Mutating an antibody Fv against a YlxQ family RNA-binding protein

The target was a YlxQ family RNA-binding protein from Alkalicoccus: MNSKQKSLIGLMLRAGALIMGEELAVKAIQTKKAKAVIISKDASENTLKKISDKCNYYKVPLIQTGDRYEIGEALGKEARVVLALTDKGFAEAFMKHEVKSAE

The starting Fv, numbered sequentially along each chain, was: VH: QVQLVQSGAEVKKPGASVKVSCRASGYSIEKYGFSWVRQAPGQGLEWMGWIFQYFDVIDYSQKLQGRVTMTTDTSTNTVYMELRTLQSDDTAVYYCARDDGYGPDPDDYDGMDVWGQGTTVTVSS VL: DVVMTQSPLSLPVTLGQPASISCRSSQSLDNENGNTHLNWFQQGPGQSPRRLIYKVSNRSSGVPDRFSGSGSGTDFTLKISRVEAEDVGVYYCMQNRGSKWTFGGGTKVEIK

Modelled complex:
């Protein structure tokens, strides 16, 4: 994650535009509240498969970036593996800053 | 002192465009988002949209989508709002307001904490 | 779009008496992380608006403690414990959840 993306997820948290945690993210995906999902690069294989399958089935963009400690620090929280972005405008802004060179 | 100073009153004909400026002093606009709000005569406040240039966050009210453009110029520390294809019901006072900044806990900056003086735009034939 | 509905539209009050303004949103303003995105603004006659309250109950700097906010979910209240002459004006609630924001229709407070 670049420094703009880190600061942006902090702003999203304050704006009520993101949800933290795997279980809540899955619920947000299934109820179409999730506009995009962030998963850390250090997620377990089981977590990555579960989230990827849900995002693919419900047509929700999935962004794999950062590590759990980097994400947690950007939010002022403990380590976080999965975030659901619940606001379209913020989700589009985040994806605009995503570096695609590793794809 | 933290201030927002807006450009002066404008009179426009239907179909024209208007561009209102909002110059910040006492801080850099790079660290903040800015909203535009308008108020027709005798009416309430209407949120038009906001821009946070640092994050490339720009969003407009659905009513004005396609007619409004918000931009910034960091070299002059100024925020702009342009409204196109003006009609008589666009007659209003237009305000800029400073929104939340980036950073871990800016409670004092949680949405529209500093307002400009307003710019009257009159659309008449 | 989130619709914000205020009541009453007009509120005549006697100096020194309490006033109460209601605001209702069409969707919950609570988020999963414990914040609630409801704010209150005051606009005196011929003046720019100013923010009174953010996140339901937090007074902005310089706002007297006679102003208080409460509520959760979709129902919110602004109270003035004792109305002073300077409190005349129009009061607006505003939701700022996410990237599209909405004002209520306003409540005009007048001294009778």
């Amino acid at each position: 994650m670049n420094s703009k993306q880190k600061s942006l997820i902090g702003l999203m948290l304050r704006a009520g535009a993101l949800i933290m945690g795997e279980e809540l993210a899955v619920k947000a995906i299934q109820t179409k509240k999730a506009k995009a999902v962030i998963i850390s690069k250090d997620a377990s294989e089981n977590t990555l498969k579960k989230i990827s399958d849900k995002c693919n089935y419900y047509k929700v963009p999935l962004i794999q970036t950062g590590d759990r400690y980097e994400i947690g620090e950007a939010l002022g929280k403990e380590a976080r593996v999965v975030l659901a972005l619940t606001d379209k405008g913020f989700a589009e802004a985040f994806m605009k800053h995503e570096v695609k060179s590793a794809e | 002192q933290v201030q927002l100073v807006q450009s002066g009153a404008e009179v426009k004909k239907p179909g024209a465009s208007v561009k209102v400026s909002c110059r910040a002093s006492g801080y850099s606009i790079e660290k903040y988002g800015f909203s535009w709000v308008r108020q027709a005569p005798g009416q309430g406040l209407e949120w038009m949209g906001w821009i946070f240039q640092y994050f490339d966050v720009i969003d407009y009210s659905q009513k004005l989508q396609g007619r409004v453009t918000m931009t910034t110029d960091t070299s002059t520390n100024t925020v702009y709002m342009e409204l196109r294809t003006l009609q008589s019901d666009d007659t209003a006072v237009y305000y800029c307001a400073r929104d939340d900044g980036y950073g871990p806990d800016p409670d004092d900056y949680d949405g529209m904490d500093v307002w400009g003086q307003g710019t009257t735009v009159t659309v008449s034939s | 779009d989130v619709v914000m509905t205020q009541s009453p539209l007009s509120l005549p009050v006697t100096l020194g008496q309490p006033a109460s303004i209601s605001c209702r949103s069409s969707q919950s303003l609570d988020n999963e992380n414990g914040n609630t995105h409801l704010n209150w603004f005051q606009q005196g006659p011929g003046q720019s608006p100013r923010r009174l309250i953010y996140k339901v109950s937090n007074r902005s700097s310089g706002v007297p403690d006679r102003f208080s906010g409460s509520g959760s979910g979709t129902d919110f209240t602004l109270k003035i414990s004792r109305v002073e002459a300077e409190d005349v004006g129009v009061y607006y609630c505003m939701q700022n959840r996410g990237s599209k924001w909405t004002f209520g229709g306003g409540t005009k407070v007048e001294i009778k």

All structures and outcomes here came from model predictions, and none was measured in an assay.

1. Heavy Y109L with light N33G and S99T was expected to leave affinity about the same. In CDR-L3, light T99 kept serine's hydrogen bonds to target D87 and its contact with F90, and also lay against D87 and G89. Heavy L109 reached target R14, but light G33 gave up the contact with target L13. Gains and losses may have cancelled, and the starting design remained the parent.

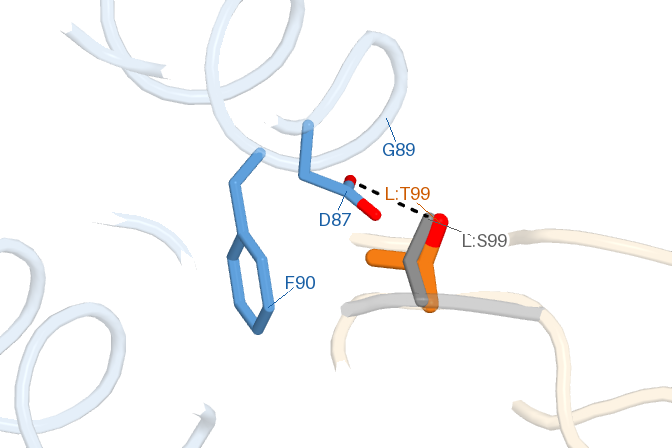
Light S99T is shown with target D87, G89 and F90, with the old side chain gray, the new one orange and the target's residues blue. Throughout, dashed lines are the polar contacts of just the one model drawn; a bond that most other predictions lack is treated as absent in the text.

2. Heavy W50V and G103L with light N96R made binding more likely, by the model. Heavy V50 lost tryptophan's contact with target F90, which heavy F52 now met instead. Light R96 settled against target A15, which asparagine had only grazed, while heavy L103 stayed marginal to target R14. Elsewhere, light E32 formed a salt bridge with target K33. No single mutation could be credited, and all three entered the new parent.

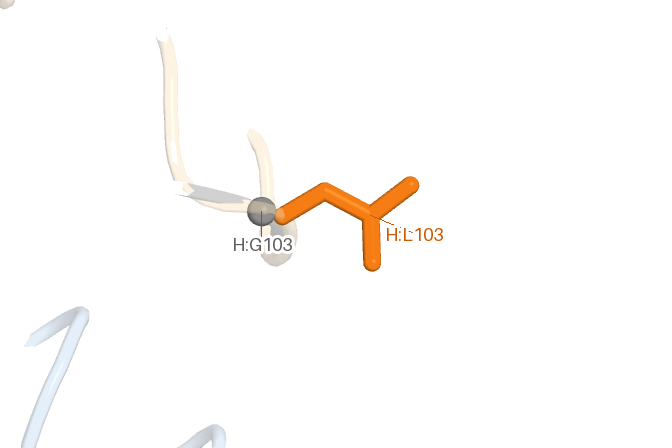
Heavy G103L is shown, with no target residue near enough to be drawn.

3. The mutant with heavy F52W, Y54W and G101Q was expected to bind more weakly. In CDR-H2, the tryptophans kept the old partners, target L11 and F90 for position 52 and target K4 for position 54. Heavy Q101 kept the backbone hydrogen bond to target R14. However, heavy D100 lost target L11 and light R96 lost target A15, suggesting that the extra bulk disturbed neighbouring loops. The parent was kept.

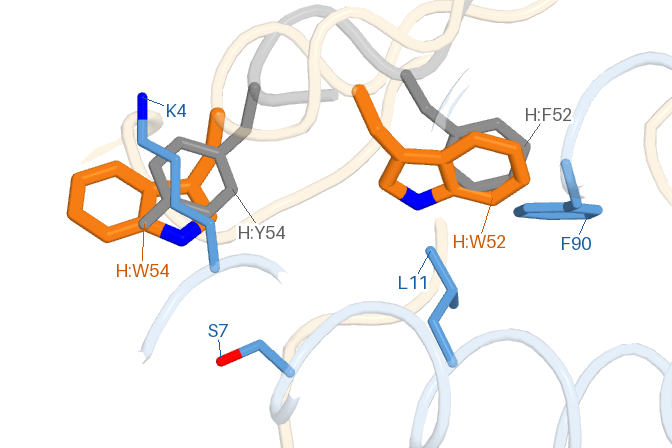
Heavy F52W and Y54W are shown with target K4, S7, L11 and F90.

4. Heavy F55M and L103S sharply reduced the predicted likelihood of binding. The model could not place this mutant reliably, so its contacts were unknown. In the parent, heavy F55 lay against K4, S7, L8 and L11 of a target helix and made a backbone hydrogen bond to target H97, whereas heavy L103 only brushed target R14. Replacing a rigid ring with flexible methionine seemed the likelier cause, though it was not isolated. Both mutations were dropped.

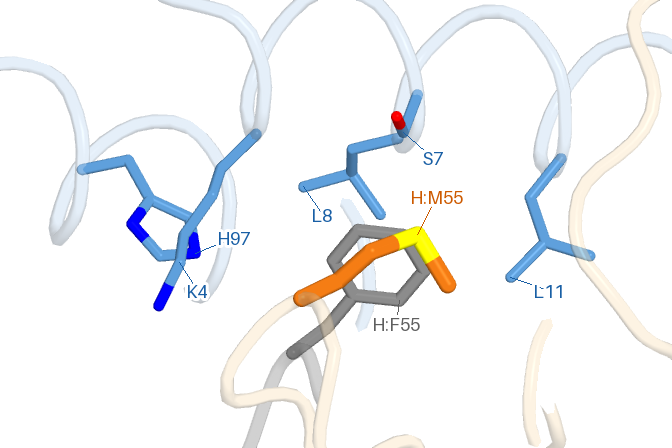
Heavy F55M is shown with target K4, S7, L8, L11 and H97.

5. With heavy V57P and D108G, binding was far less likely by the model, which found no dependable complex. Heavy V57 had rested against target F90, and heavy D108 had been at the fringe of target R14. Proline restricts the backbone and removes its amide hydrogen, while glycine loosens it, so either could have changed the shape of its loop. The parent stood.

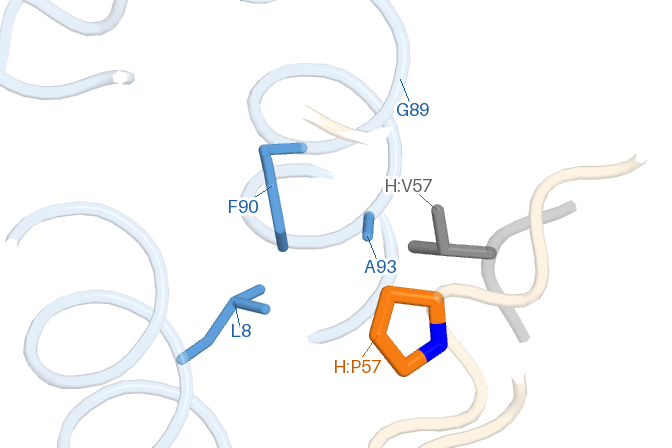
Heavy V57P is shown with target L8, G89, F90 and A93.

6. A large drop in affinity was expected for heavy Y54M with D56F, and the binding mode was left uncertain. Heavy Y54 had contacted target K4 and hydrogen-bonded to it through the backbone, and heavy D56 had formed a salt bridge with target K96. The mutant removed both an aromatic ring and an acid from a lysine-rich surface, where either could have mattered. It was set aside.

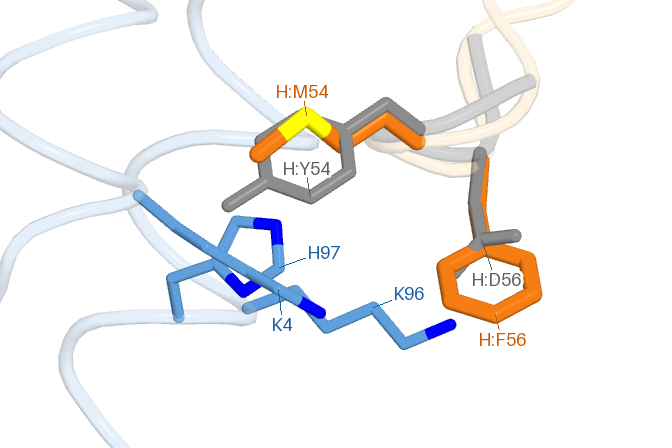
Heavy Y54M and D56F are shown with target K4, K96 and H97.

7. Heavy F52E and light R96E were expected to reduce affinity. Heavy F52 had bridged target L11 and F90, but glutamate only skimmed L11, and light E96 drew back from target A15. Heavy D100 also lost target L11. Carboxylates are costly to strip of water, which probably made them poor partners for these nonpolar residues. Neither mutation was kept.

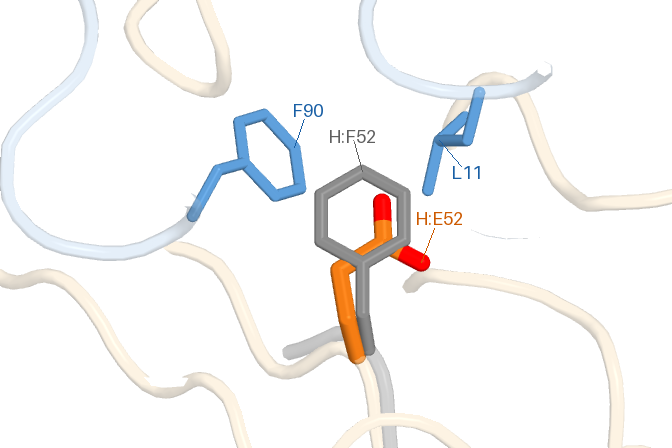
Heavy F52E is shown with target L11 and F90.

8. By the model, heavy D100N with light N31K and R96G was less likely to bind. Heavy N100 still met target L11, and light K31 moved closer to target G16, but light G96 had no side chain to reach target A15. In CDR-L1, light E32 lost its salt bridge to target K33, and light N33 lost its hold on target M20. These light-chain losses plausibly explained the decline, and the parent was unchanged.

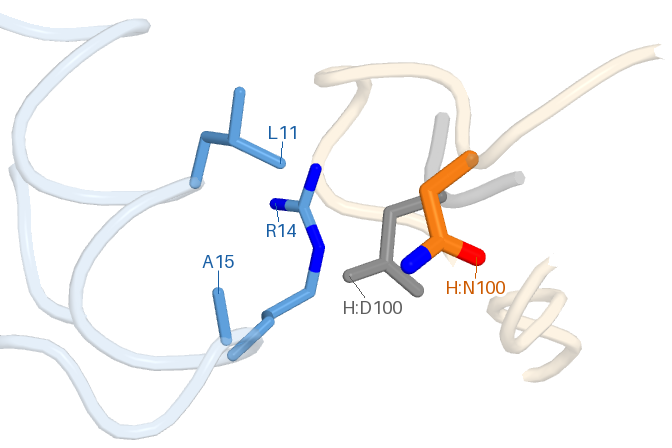
Heavy D100N is shown with target L11, R14 and A15.

9. Predicted affinity fell with heavy F55Y, G101L and Y102D. Heavy Y55 kept phenylalanine's contacts except target K4, and heavy L101 added nonpolar contact with target L11 and A15. Heavy D102 traded tyrosine's contact with target L11 for a salt bridge to R14. Heavy F52 also lost target F90, and heavy D100 lost L11. The new charge pair apparently did not make up for the lost packing, and the mutant was discarded.

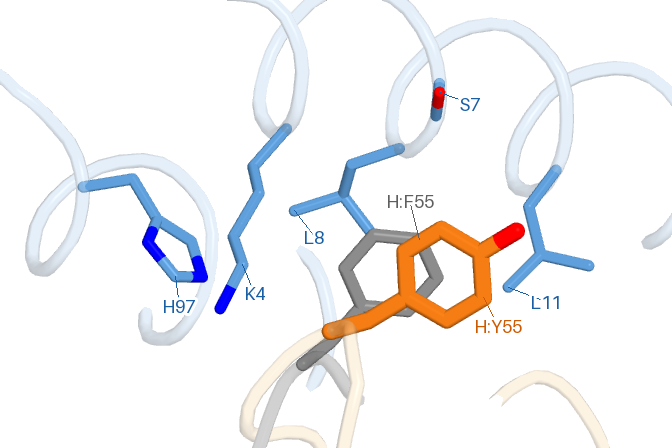
Heavy F55Y is shown with target K4, S7, L8, L11 and H97.

10. Heavy F55T with D56E also lowered the expected affinity. The smaller heavy T55 still met target S7 and L8 but no longer reached K4 or L11. Heavy E56 extended aspartate's pairing with target K96 to K4 and K100, while heavy F52 lost target F90 and light R96 lost target A15. Again, added salt bridges seemed a poor exchange for nonpolar contact, and the parent was retained.

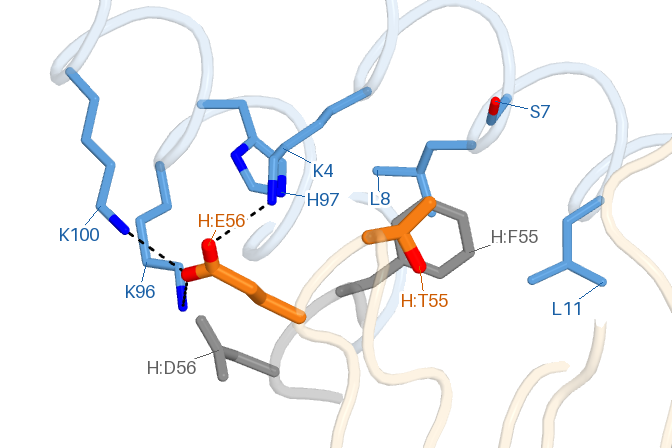
Heavy F55T and D56E are shown with target K4, S7, L8, L11, K96, H97 and K100.

11. Heavy D108Q with light S99T was expected to enhance affinity. Light T99 kept the backbone hydrogen bond to target D87 and the contact with F90, and added a hydrogen bond to D87 that serine lacked in this parent. Its branched side chain may have held the hydroxyl in position. Heavy Q108 lost aspartate's faint contact with target R14. Their separate effects were unresolved, and the pair became part of the parent.

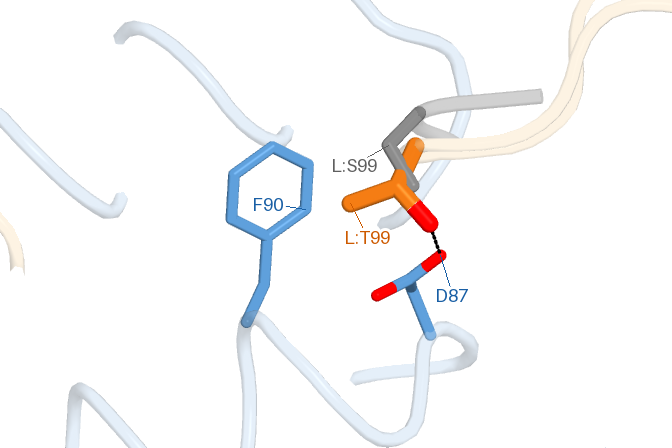
Light S99T is shown with target D87 and F90.

12. Heavy F55Y and G101L with light N35D raised the predicted likelihood of binding. Heavy Y55 again lay along target S7, L8 and L11. Heavy L101 replaced glycine's backbone hydrogen bond to target R14 with packing against L11, R14 and A15. Heavy D56 switched from target K96 to K100, heavy V57 reached target A93, and light position 35 stayed clear of the target. The contrast with mutant 9 pointed to Y102D as the liability there, although the parent and light N35D also differed. All three mutations were carried forward.

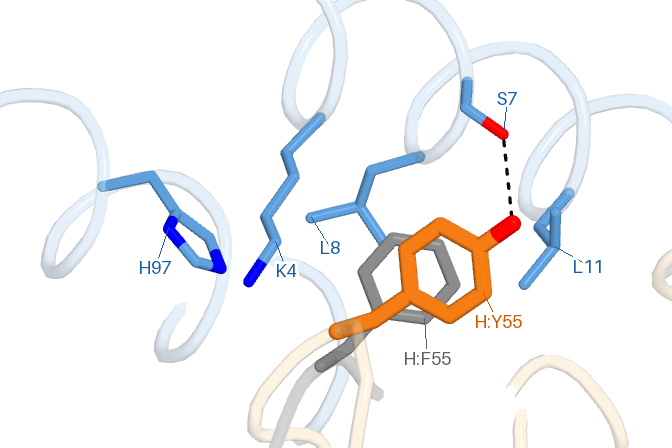
Heavy F55Y is shown with target K4, S7, L8, L11 and H97.

13. For heavy Y109L with light H37N, the model favored binding over the parent. Heavy position 109 had no stable target contact before or after, and light N37 gave up histidine's contact with target A15, only grazing R14. The gains lay elsewhere, as heavy Y55 reached target K4 and heavy D59 met target G89 and paired with K88. Heavy F52 and L101 both left target L11. Local contacts did not explain the improvement, which may have been indirect. This mutant became the parent.

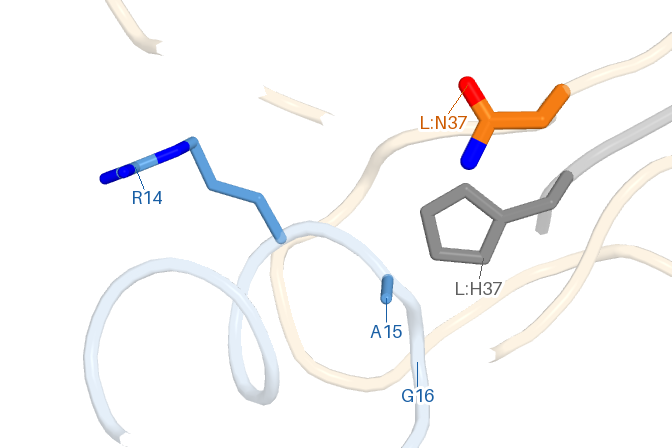
Light H37N is shown with target R14, A15 and G16.

14. Heavy D56T and L103Y were expected to weaken binding. Heavy T56 lost aspartate's hydrogen bond to target H97 and sat only loosely near A93, K96 and H97. Heavy Y103 reached target S7, but heavy Y102 lost target R14, and heavy D59 lost target K88 and G89. These losses probably outweighed the new contacts, and neither mutation was adopted.

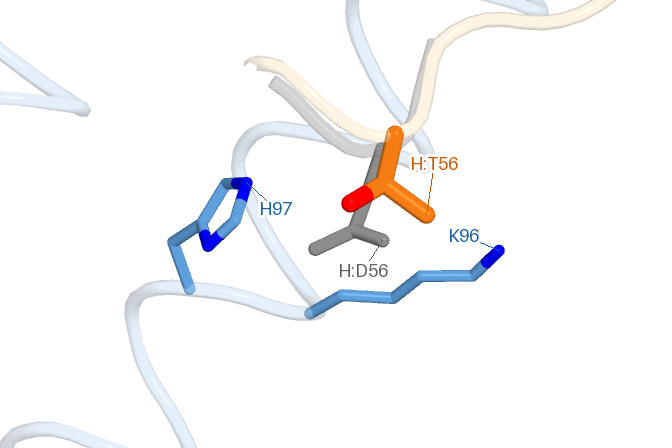
Heavy D56T is shown with target K96 and H97.

15. Heavy Y54S with light R97Y and G98L made binding much less likely, by the model, and gave no trustworthy placement. In the parent, heavy Y54 contacted target K4, light R97 hydrogen-bonded to the backbone of target G16, and light G98 made a backbone-to-backbone hydrogen bond with target A15. Leucine may have crowded that close approach, but any of the three could have been responsible. The parent was kept.

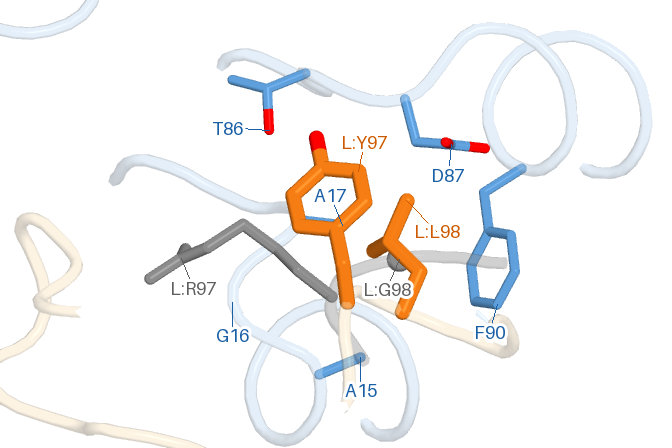
Light G98L and R97Y are shown with target A15, G16, A17, T86, D87 and F90.

The best design was mutant 13, predicted with a confident interface and far more likely to bind than the start. It carried heavy W50V, F55Y, G101L, G103L, D108Q and Y109L, and light N35D, H37N, N96R and S99T: VH: QVQLVQSGAEVKKPGASVKVSCRASGYSIEKYGFSWVRQAPGQGLEWMGVIFQYYDVIDYSQKLQGRVTMTTDTSTNTVYMELRTLQSDDTAVYYCARDDLYLPDPDQLDGMDVWGQGTTVTVSS VL: DVVMTQSPLSLPVTLGQPASISCRSSQSLDNENGDTNLNWFQQGPGQSPRRLIYKVSNRSSGVPDRFSGSGSGTDFTLKISRVEAEDVGVYYCMQRRGTKWTFGGGTKVEIK

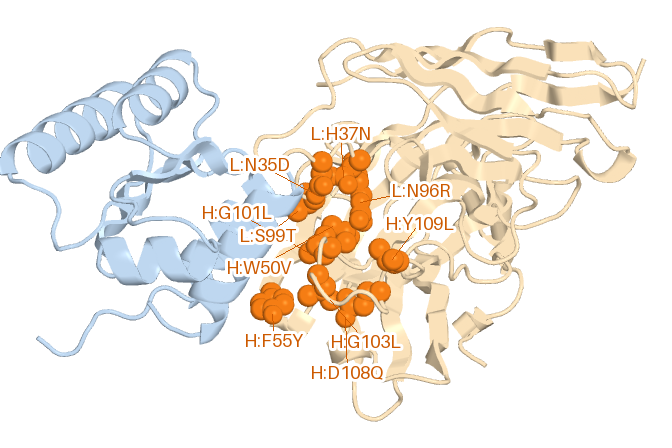
The final complex is shown with the target pale blue, the binder pale orange and the side chains that differ from the start as orange spheres.

Because mutations came in groups, the preferences at single positions remained inferences. The predictions favored an aromatic ring at heavy 55 along target K4, S7, L8 and L11, with tyrosine at heavy 54 beside K4. They favored nonpolar cover for target F90, supplied in the end by heavy V57, L101 and Y102 and light T99, with Y102 also spanning target R14 and A15. Aspartates suited the edges, at heavy 56 near target H97 and at heavy 59 near K88. In CDR-L3, the predictions favored arginine at 96, arginine and glycine at 97 and 98 to meet the target backbone at G16 and A15, and a small hydroxyl side chain at 99 for target D87.

The predictions disfavored removing the rings at heavy 54 and 55, tryptophans at heavy 52 and 54, proline at heavy 57 and bulk at light 98. They also disfavored placing acids at heavy 52 or 102 beside target L11, and trading nonpolar packing for extra salt bridges.